User: A tryptophan sits at the heart of this mostly helical site on protein farnesyltransferase/geranylgeranyltransferase type-1 subunit alpha. How does a 65-residue minibinder engage it?

Target: MVDQNQEHKSDSPDLYDTADVFNYVLYRDRPEWKDVQPIAQDDGPARVVQIAYSTKFSDVYDYFRAVLKSGEKSLRALSLVTDAITLNPANYTVWIYRLEIVKHLKADLHNELDYISNVIREFTKNYQVWQYRKTIVEMLNDPSGELEFTADILDMDSKNYHAWQYRQWVLTTFRSYNNS

Starting binder: MSSSSSSSRRFIELFDAFTEAFLEGNPARLIEIIEDFLASDDGDDDDEEFAMFLANSFLRLFESQ

Backbone model:
Amino acid sequence: MVDQNQEHKSDSPDLYDTADVFNYVLYRDRPEWKDVQPIAQDDGPARVVQIAYSTKFSDVYDYFRAVLKSGEKSLRALSLVTDAITLNPANYTVWIYRLEIVKHLKADLHNELDYISNVIREFTKNYQVWQYRKTIVEMLNDPSGELEFTADILDMDSKNYHAWQYRQWVLTTFRSYNNS
Amino acid sequence: MSSSSSSSRRFIELFDAFTEAFLEGNPARLIEIIEDFLASDDGDDDDEEFAMFLANSFLRLFESQ
Repeated sequence: MVDQNQEHKSDSPDLYDTADVFNYVLYRDRPEWKDVQPIAQDDGPARVVQIAYSTKFSDVYDYFRAVLKSGEKSLRALSLVTDAITLNPANYTVWIYRLEIVKHLKADLHNELDYISNVIREFTKNYQVWQYRKTIVEMLNDPSGELEFTADILDMDSKNYHAWQYRQWVLTTFRSYNNS
Repeated sequence: MSSSSSSSRRFIELFDAFTEAFLEGNPARLIEIIEDFLASDDGDDDDEEFAMFLANSFLRLFESQ
């Protein structure tokens, strides 16, 4: 039983969505990933009813499980984790592993700050994205863009409690409270 | 006075004023700022509740020093 979720759209056919599907290649179809055996999610005994995950979601996470098990910390693993985050930014394990890859590769943390900025703009109320930003700024020990960043988010959503709490954390961590 | 950006600007200005009071170590000034905000009769109950949330967040920081 094959489910073609690309054809099931809520409002109207979106030519951007159609082009996105046409240009995207599943990991199992990428020659540069042939050395990796994907690991399927263990659903237990076979069932008559299959839970409908998108093909893309299952494919990405099957490869993430394999990379996690092997411990591979490479540029291709970073790209895979980026896709996994976009599909489920609430996955704590994917964020921890991303950080391990970034540290191993000695990736430019300012580039990583730019990355998390874009992710937060998409998932402004997700707890994990704000915690990851906090970790990157702690590693940089440099808050210099953070008041401006939070102001941009608050222009979009003035009552975003995550953005206000993060802004307060920046002030409390990187400014003196002892004005004698 | 624009729609959503007007509301956002009021809270950012409030937060910045609270920040100045906090950096000066002056909780009395912070209380004056929130009292002036609440005395204004142009916000709804949700805006006043949120302004109190912001004020209390800074007051808790004073208590933790």

Advisor: All structures and outcomes here are computed predictions, untested by experiment. The tryptophan is W164; residues numbered above 65 belong to the target, the rest to the binder.

F11, I12 and F15 of the binder's first helix gather around W164, with F50 and L54 of the third. Along the first helix, S8 hydrogen-bonds to D155, D16 forms a salt bridge with R167, T19 touches L171 and L23 meets R175. On the third, D47 pairs with K159, F53 rests against Y161 and L61 against Q168.

User: What do F22->V and L23->N do in the first round?

Advisor: They are predicted to weaken binding, so the starting design stays. L23 loses the hydrophobic side chain that lay against R175, while F22 had no stable partner. The variant cannot be placed reliably on the target, and neither replacement can be singled out.

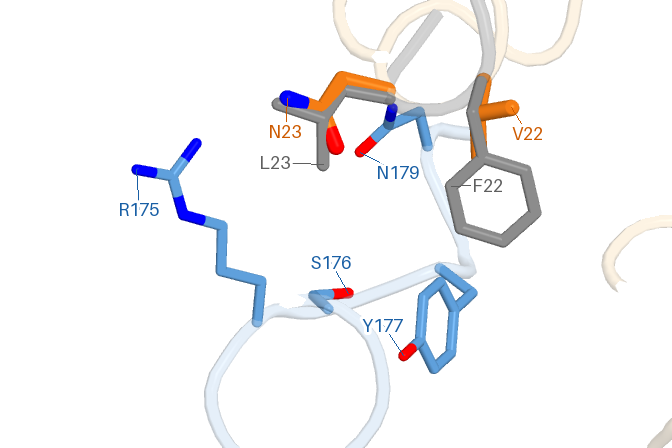
L23->N and F22->V overlaid on the earlier pose, with old side chains gray, new ones orange, and target R175, S176, Y177 and N179 blue. Dashes in these pictures mark polar contacts in a single prediction; the text counts only contacts that most of the models share.

User: And F11->L?

Advisor: Predicted binding is about the same, and F11 stays. Leucine touches W164 as phenylalanine does, suggesting that this contact does not require an aromatic ring.

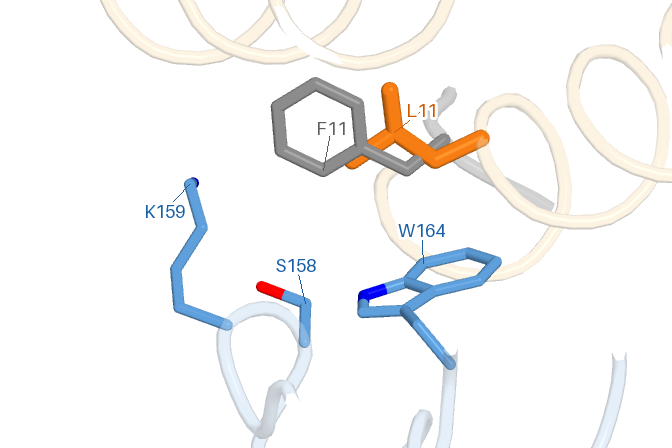
F11->L beside target S158, K159 and W164.

User: What about S4->L with F18->Y?

Advisor: Predicted affinity rises sharply, making this the best design so far. In the N-terminal loop, S4 had no lasting contact, whereas L4 lies against A151 and D155. Position 18 has no steady partner either way. The binder shifts: S5 gains hydrogen bonds to D155 and S8 nestles against it, while F50 leaves K159 and L54 leaves W164. Leucine plausibly extends the buried surface, though the pair shares the credit.

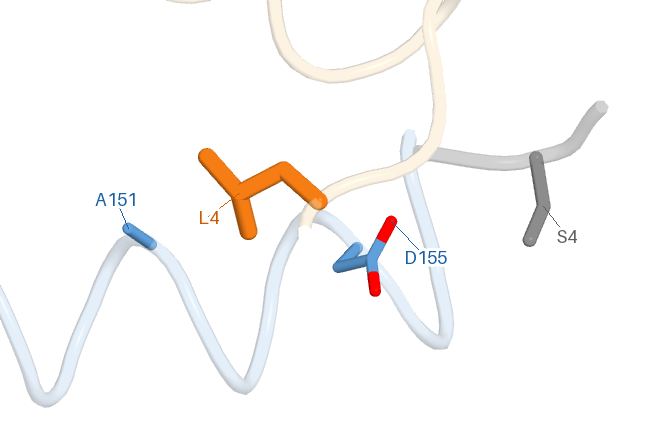
S4->L near target A151 and D155, with the old binder overlaid on the new pose.

User: How do D16->N and E49->I fare?

Advisor: Predicted binding is much weaker, and both are dropped. Neutral asparagine cannot reproduce D16's salt bridge with R167, and E49, on the third helix, only grazed K159 and Y161. Losing negative charge near these basic residues may matter, but no dependable pose emerges to support that.

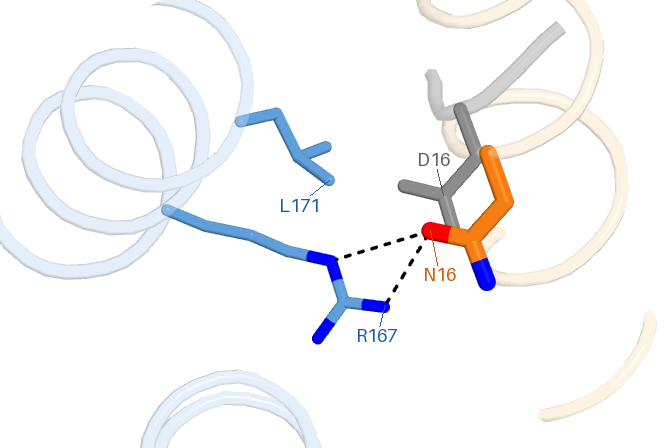
D16->N with target R167 and L171.

User: What happens with I12->A and F53->Y?

Advisor: They are expected to reduce affinity greatly and are not kept. I12 fitted against A151, L154 and W164, and F53 against Y161 and W164. The variant's placement is uncertain. Alanine could leave a hydrophobic gap, although this round cannot separate the replacements.

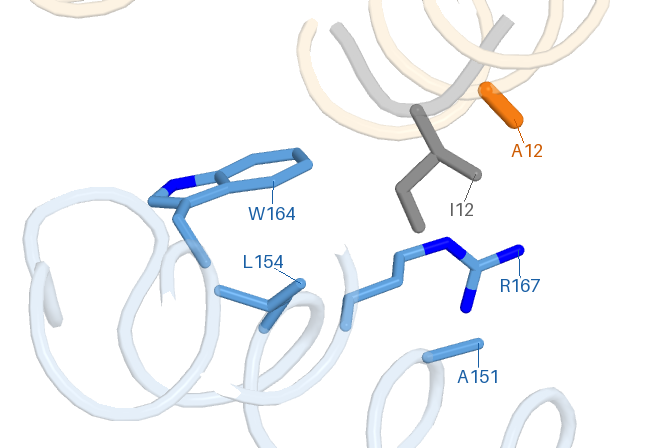
I12->A overlaid on the earlier pose, among target A151, L154, W164 and R167.

User: And I12->V alone?

Advisor: Predicted affinity falls, so isoleucine stays. Valine, one carbon smaller, keeps W164 but no longer reaches A151 or L154. A new salt bridge from E49 to K159 does not compensate, which suggests that filling this hydrophobic patch matters.

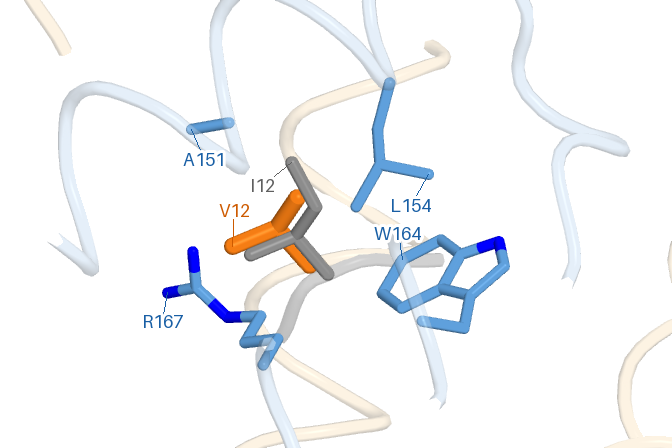
I12->V amid target A151, L154, W164 and R167.

User: What does L61->K do?

Advisor: It leaves predicted affinity essentially unchanged, and L61 is retained. Leucine touched Q168 and T172, while lysine finds no stable partner, so those contacts appear dispensable here.

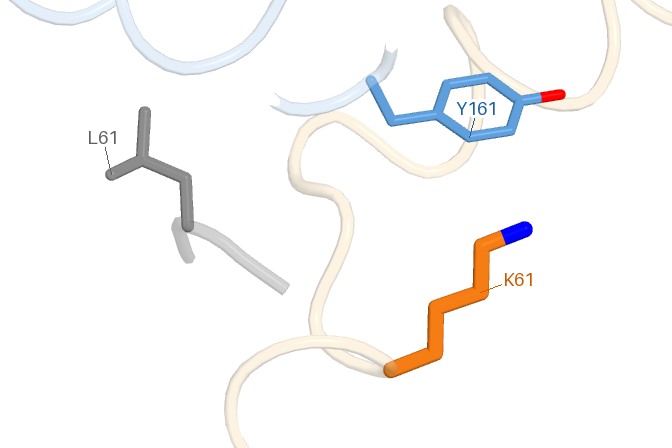
L61->K and target Y161, with the old binder superimposed on the new pose.

User: How about S5->E with L61->F?

Advisor: The pair is computed to be unfavorable and is set aside. E5 loses serine's hydrogen bonds to D155, L4 comes away from A151 and D155, and S8 sits less snugly. F61 keeps T172 but not Q168. Repulsion between glutamate and D155 may be what loosens the loop.

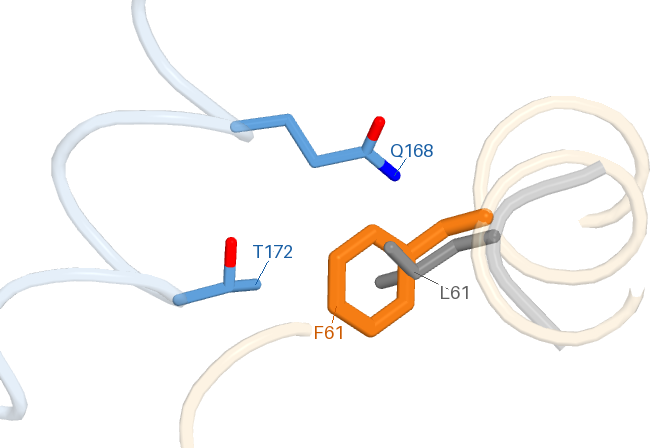
L61->F beside target Q168 and T172.

User: What comes of S8->T with F53->Y?

Advisor: Predicted binding is stronger, and both join the best design so far. T8 preserves the hydrogen bond to D155 and also reaches L154, plausibly through its extra methyl group, as I12 loses that contact. Y53 lies against Y161 and W164 just as F53 did. Tyrosine's acceptance here points toward alanine as the problem in the earlier I12->A pairing.

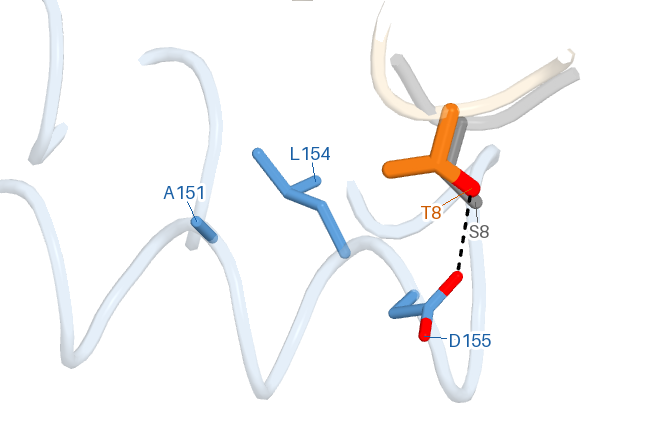
S8->T with target A151, L154 and D155.

User: And E20->N with L61->A?

Advisor: Predicted affinity falls steeply, so neither is kept. Position 20, on the first helix, has no steady target contact before or after, and A61 loses leucine's contact with Q168. Meanwhile F22 gains T172, F50 gains K159 and L54 gains W164. Since lysine at 61 gave up Q168 without apparent cost, the contacts do not explain this result.

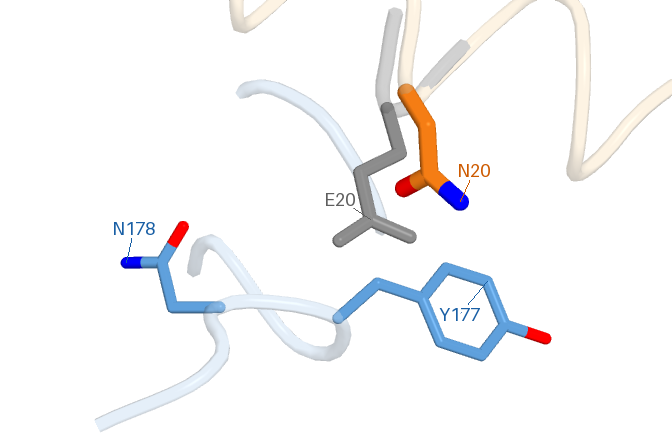
E20->N with target Y177 and N178.

User: What is the effect of S5->P and Y53->E?

Advisor: They are predicted to weaken binding greatly and are discarded. Proline, lacking both a hydroxyl and a backbone NH, loses serine's hydrogen bonds to D155. E53 only brushes Y161, where tyrosine covered Y161 and W164. The binder shifts, separating L4 from A151 and breaking T8's hydrogen bond. New contacts, including a salt bridge from D47 to K159, apparently cannot offset disruption in both regions.

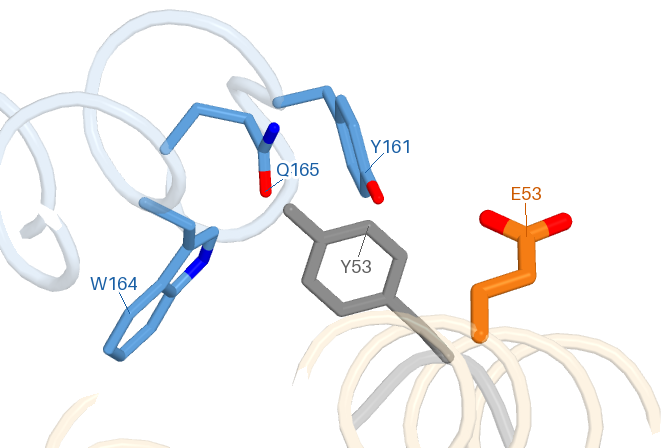
Y53->E near target Y161, W164 and Q165.

User: What about T19->S?

Advisor: This replacement is expected to enhance affinity and is carried forward. Serine still touches L171, so the differences lie elsewhere: F22 meets T172, F50 meets K159 and L54 meets W164, while L23 leaves T172 and Y53 leaves Y161. The smaller side chain may let the helices settle differently, but the same gains accompanied E20->N with L61->A, so they are not a sufficient explanation.

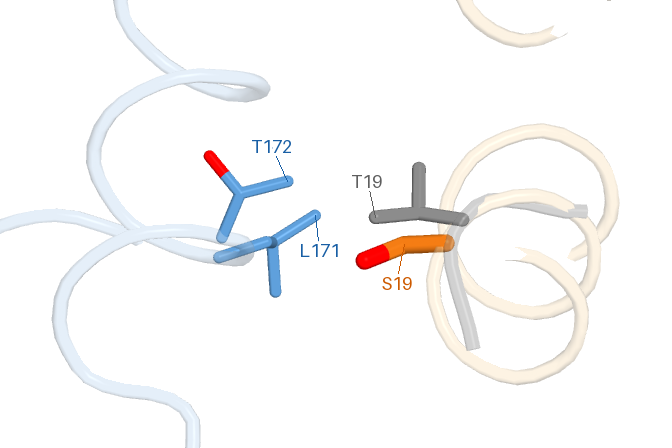
T19->S beside target L171 and T172.

User: How does a round with L54->I and S57->D turn out?

Advisor: Predicted binding is weaker, and the best design so far stands. On the third helix, I54 loses leucine's contact with W164, and D57 hydrogen-bonds to Q168 through its side chain where serine used its backbone. Y53 and L23 gain contacts as F22 and F50 lose some. Bringing a charge into the interface may be costly, but its effect is not isolated.

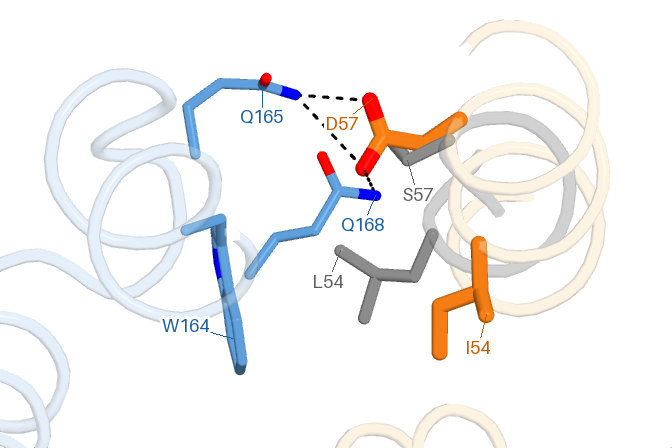
S57->D and L54->I with target W164, Q165 and Q168.

User: And I12->L with L23->R?

Advisor: Together they are computed to be highly unfavorable, and neither stays. L12 keeps A151 and W164 but trades L154 for R167. R23 gives up R175 and merely skims N179. Altered branching at 12 and repulsion between the arginines are both plausible causes.

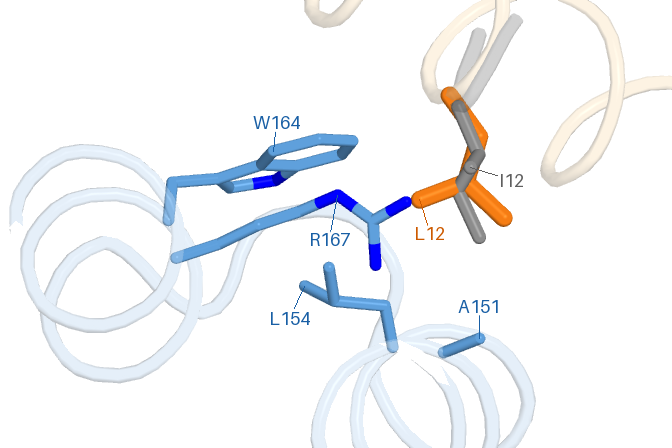
I12->L among target A151, L154, W164 and R167.

User: What about I12->V together with F22->K?

Advisor: Predicted affinity falls a long way, and the pair is rejected. I12 contacted A151, L154 and W164, and F22 touched T172, but the variant has no trustworthy pose. Valine alone was already unfavorable in the predictions; exchanging a ring for a charge at 22 may add to that.

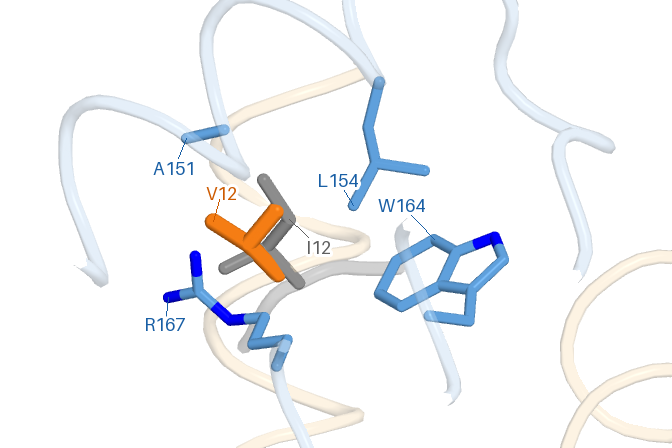
I12->V with target A151, L154, W164 and R167.

User: What do F22->H and L23->M do?

Advisor: They are expected to reduce affinity substantially and are left behind. H22 loses T172, although M23 spreads across L171 and T172 as well as R175. F50 gains S158 and Y53 gains K159, but S19 leaves L171, and S57 and F58 leave Q168. Methionine's wider reach seems not to repay these losses along the target helix.

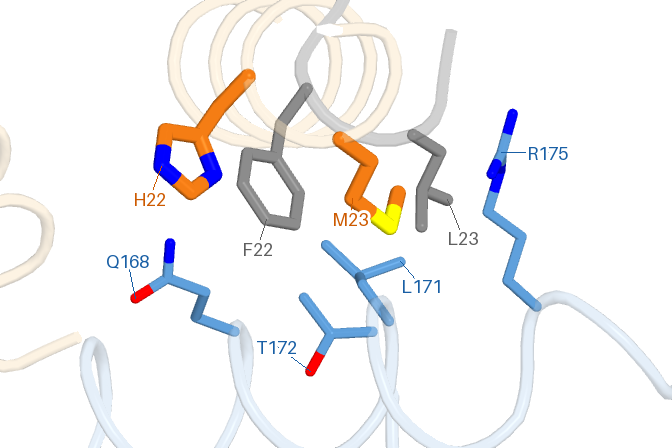
L23->M and F22->H near target Q168, L171, T172 and R175.

User: How about S5->K with L54->V?

Advisor: The pair is predicted to strengthen binding and gives the new best design so far. K5 retains the backbone hydrogen bond to D155, bonds to that residue's own backbone and lies against it. A positive charge plausibly suits this acidic patch, though no salt bridge appears. V54 loses W164 while Y53 engages Y161 and W164; L23 takes over T172 from F22, and F50 leaves K159. Either replacement could contribute.

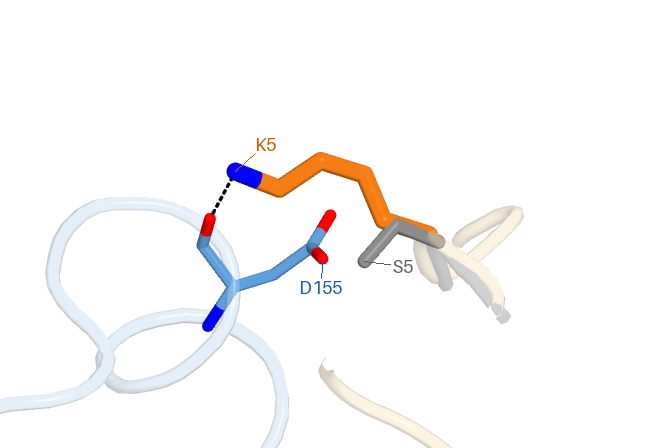
S5->K beside target D155.

User: And E24->L?

Advisor: Predicted binding is far weaker, so E24 remains. This first-helix glutamate only grazed R175, and leucine makes no stable contact. The contacts hardly explain so large an effect; longer-range attraction to the arginine is one possibility.

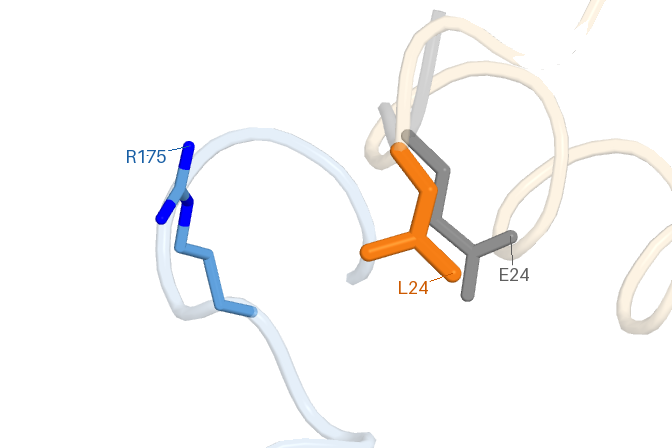
E24->L near target R175.

User: Which design is best overall?

Advisor: It carries S4->L, S5->K, S8->T, F18->Y, T19->S, F53->Y and L54->V. Its predicted binding is far stronger than the starting design's, and its interface is modelled with confidence.

Final binder: MSSLKSSTRRFIELFDAYSEAFLEGNPARLIEIIEDFLASDDGDDDDEEFAMYVANSFLRLFESQ

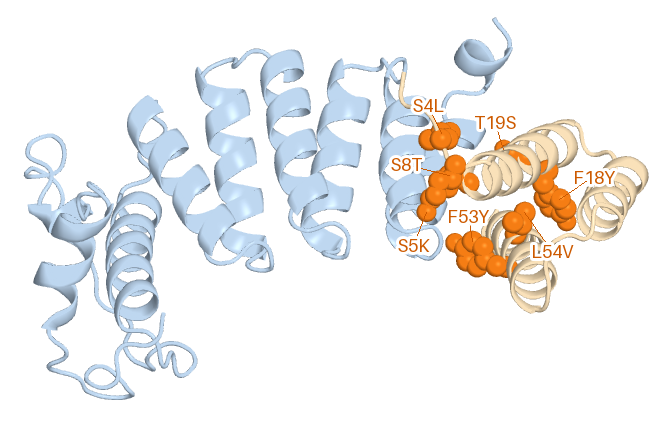
The final complex, with the target pale blue, the binder pale orange and side chains that differ from the start as orange spheres.

User: What does this target want from a binder?

Advisor: The predictions favor a hydrophobic cluster around W164, supplied by F11, I12, F15, F50 and Y53. Leucine also serves at 11, and either phenylalanine or tyrosine at 53, but every variant replacing isoleucine at 12 fares worse. F15, never varied, also spans R167, Q168 and L171.

Around A151, L154 and D155, they favor leucine at 4, a hydrogen-bond donor such as lysine or serine at 5, and threonine at 8. Farther along, they favor aspartate at 16 opposite R167, a small serine at 19 against L171, and hydrophobic F22 and L23 near T172 and R175. In the final model, S2 also bonds to D152, D46 pairs with K159, and S57, F58 and L61 meet Q168.

They argue against glutamate or proline at 5, glutamate at 53, polar replacements at 22 and 23, and removing the acids at 16, 20, 24 or 49. Of these warnings, only the one for E24 rests on a lone replacement, and it suggests keeping that glutamate even though it scarcely touches the target.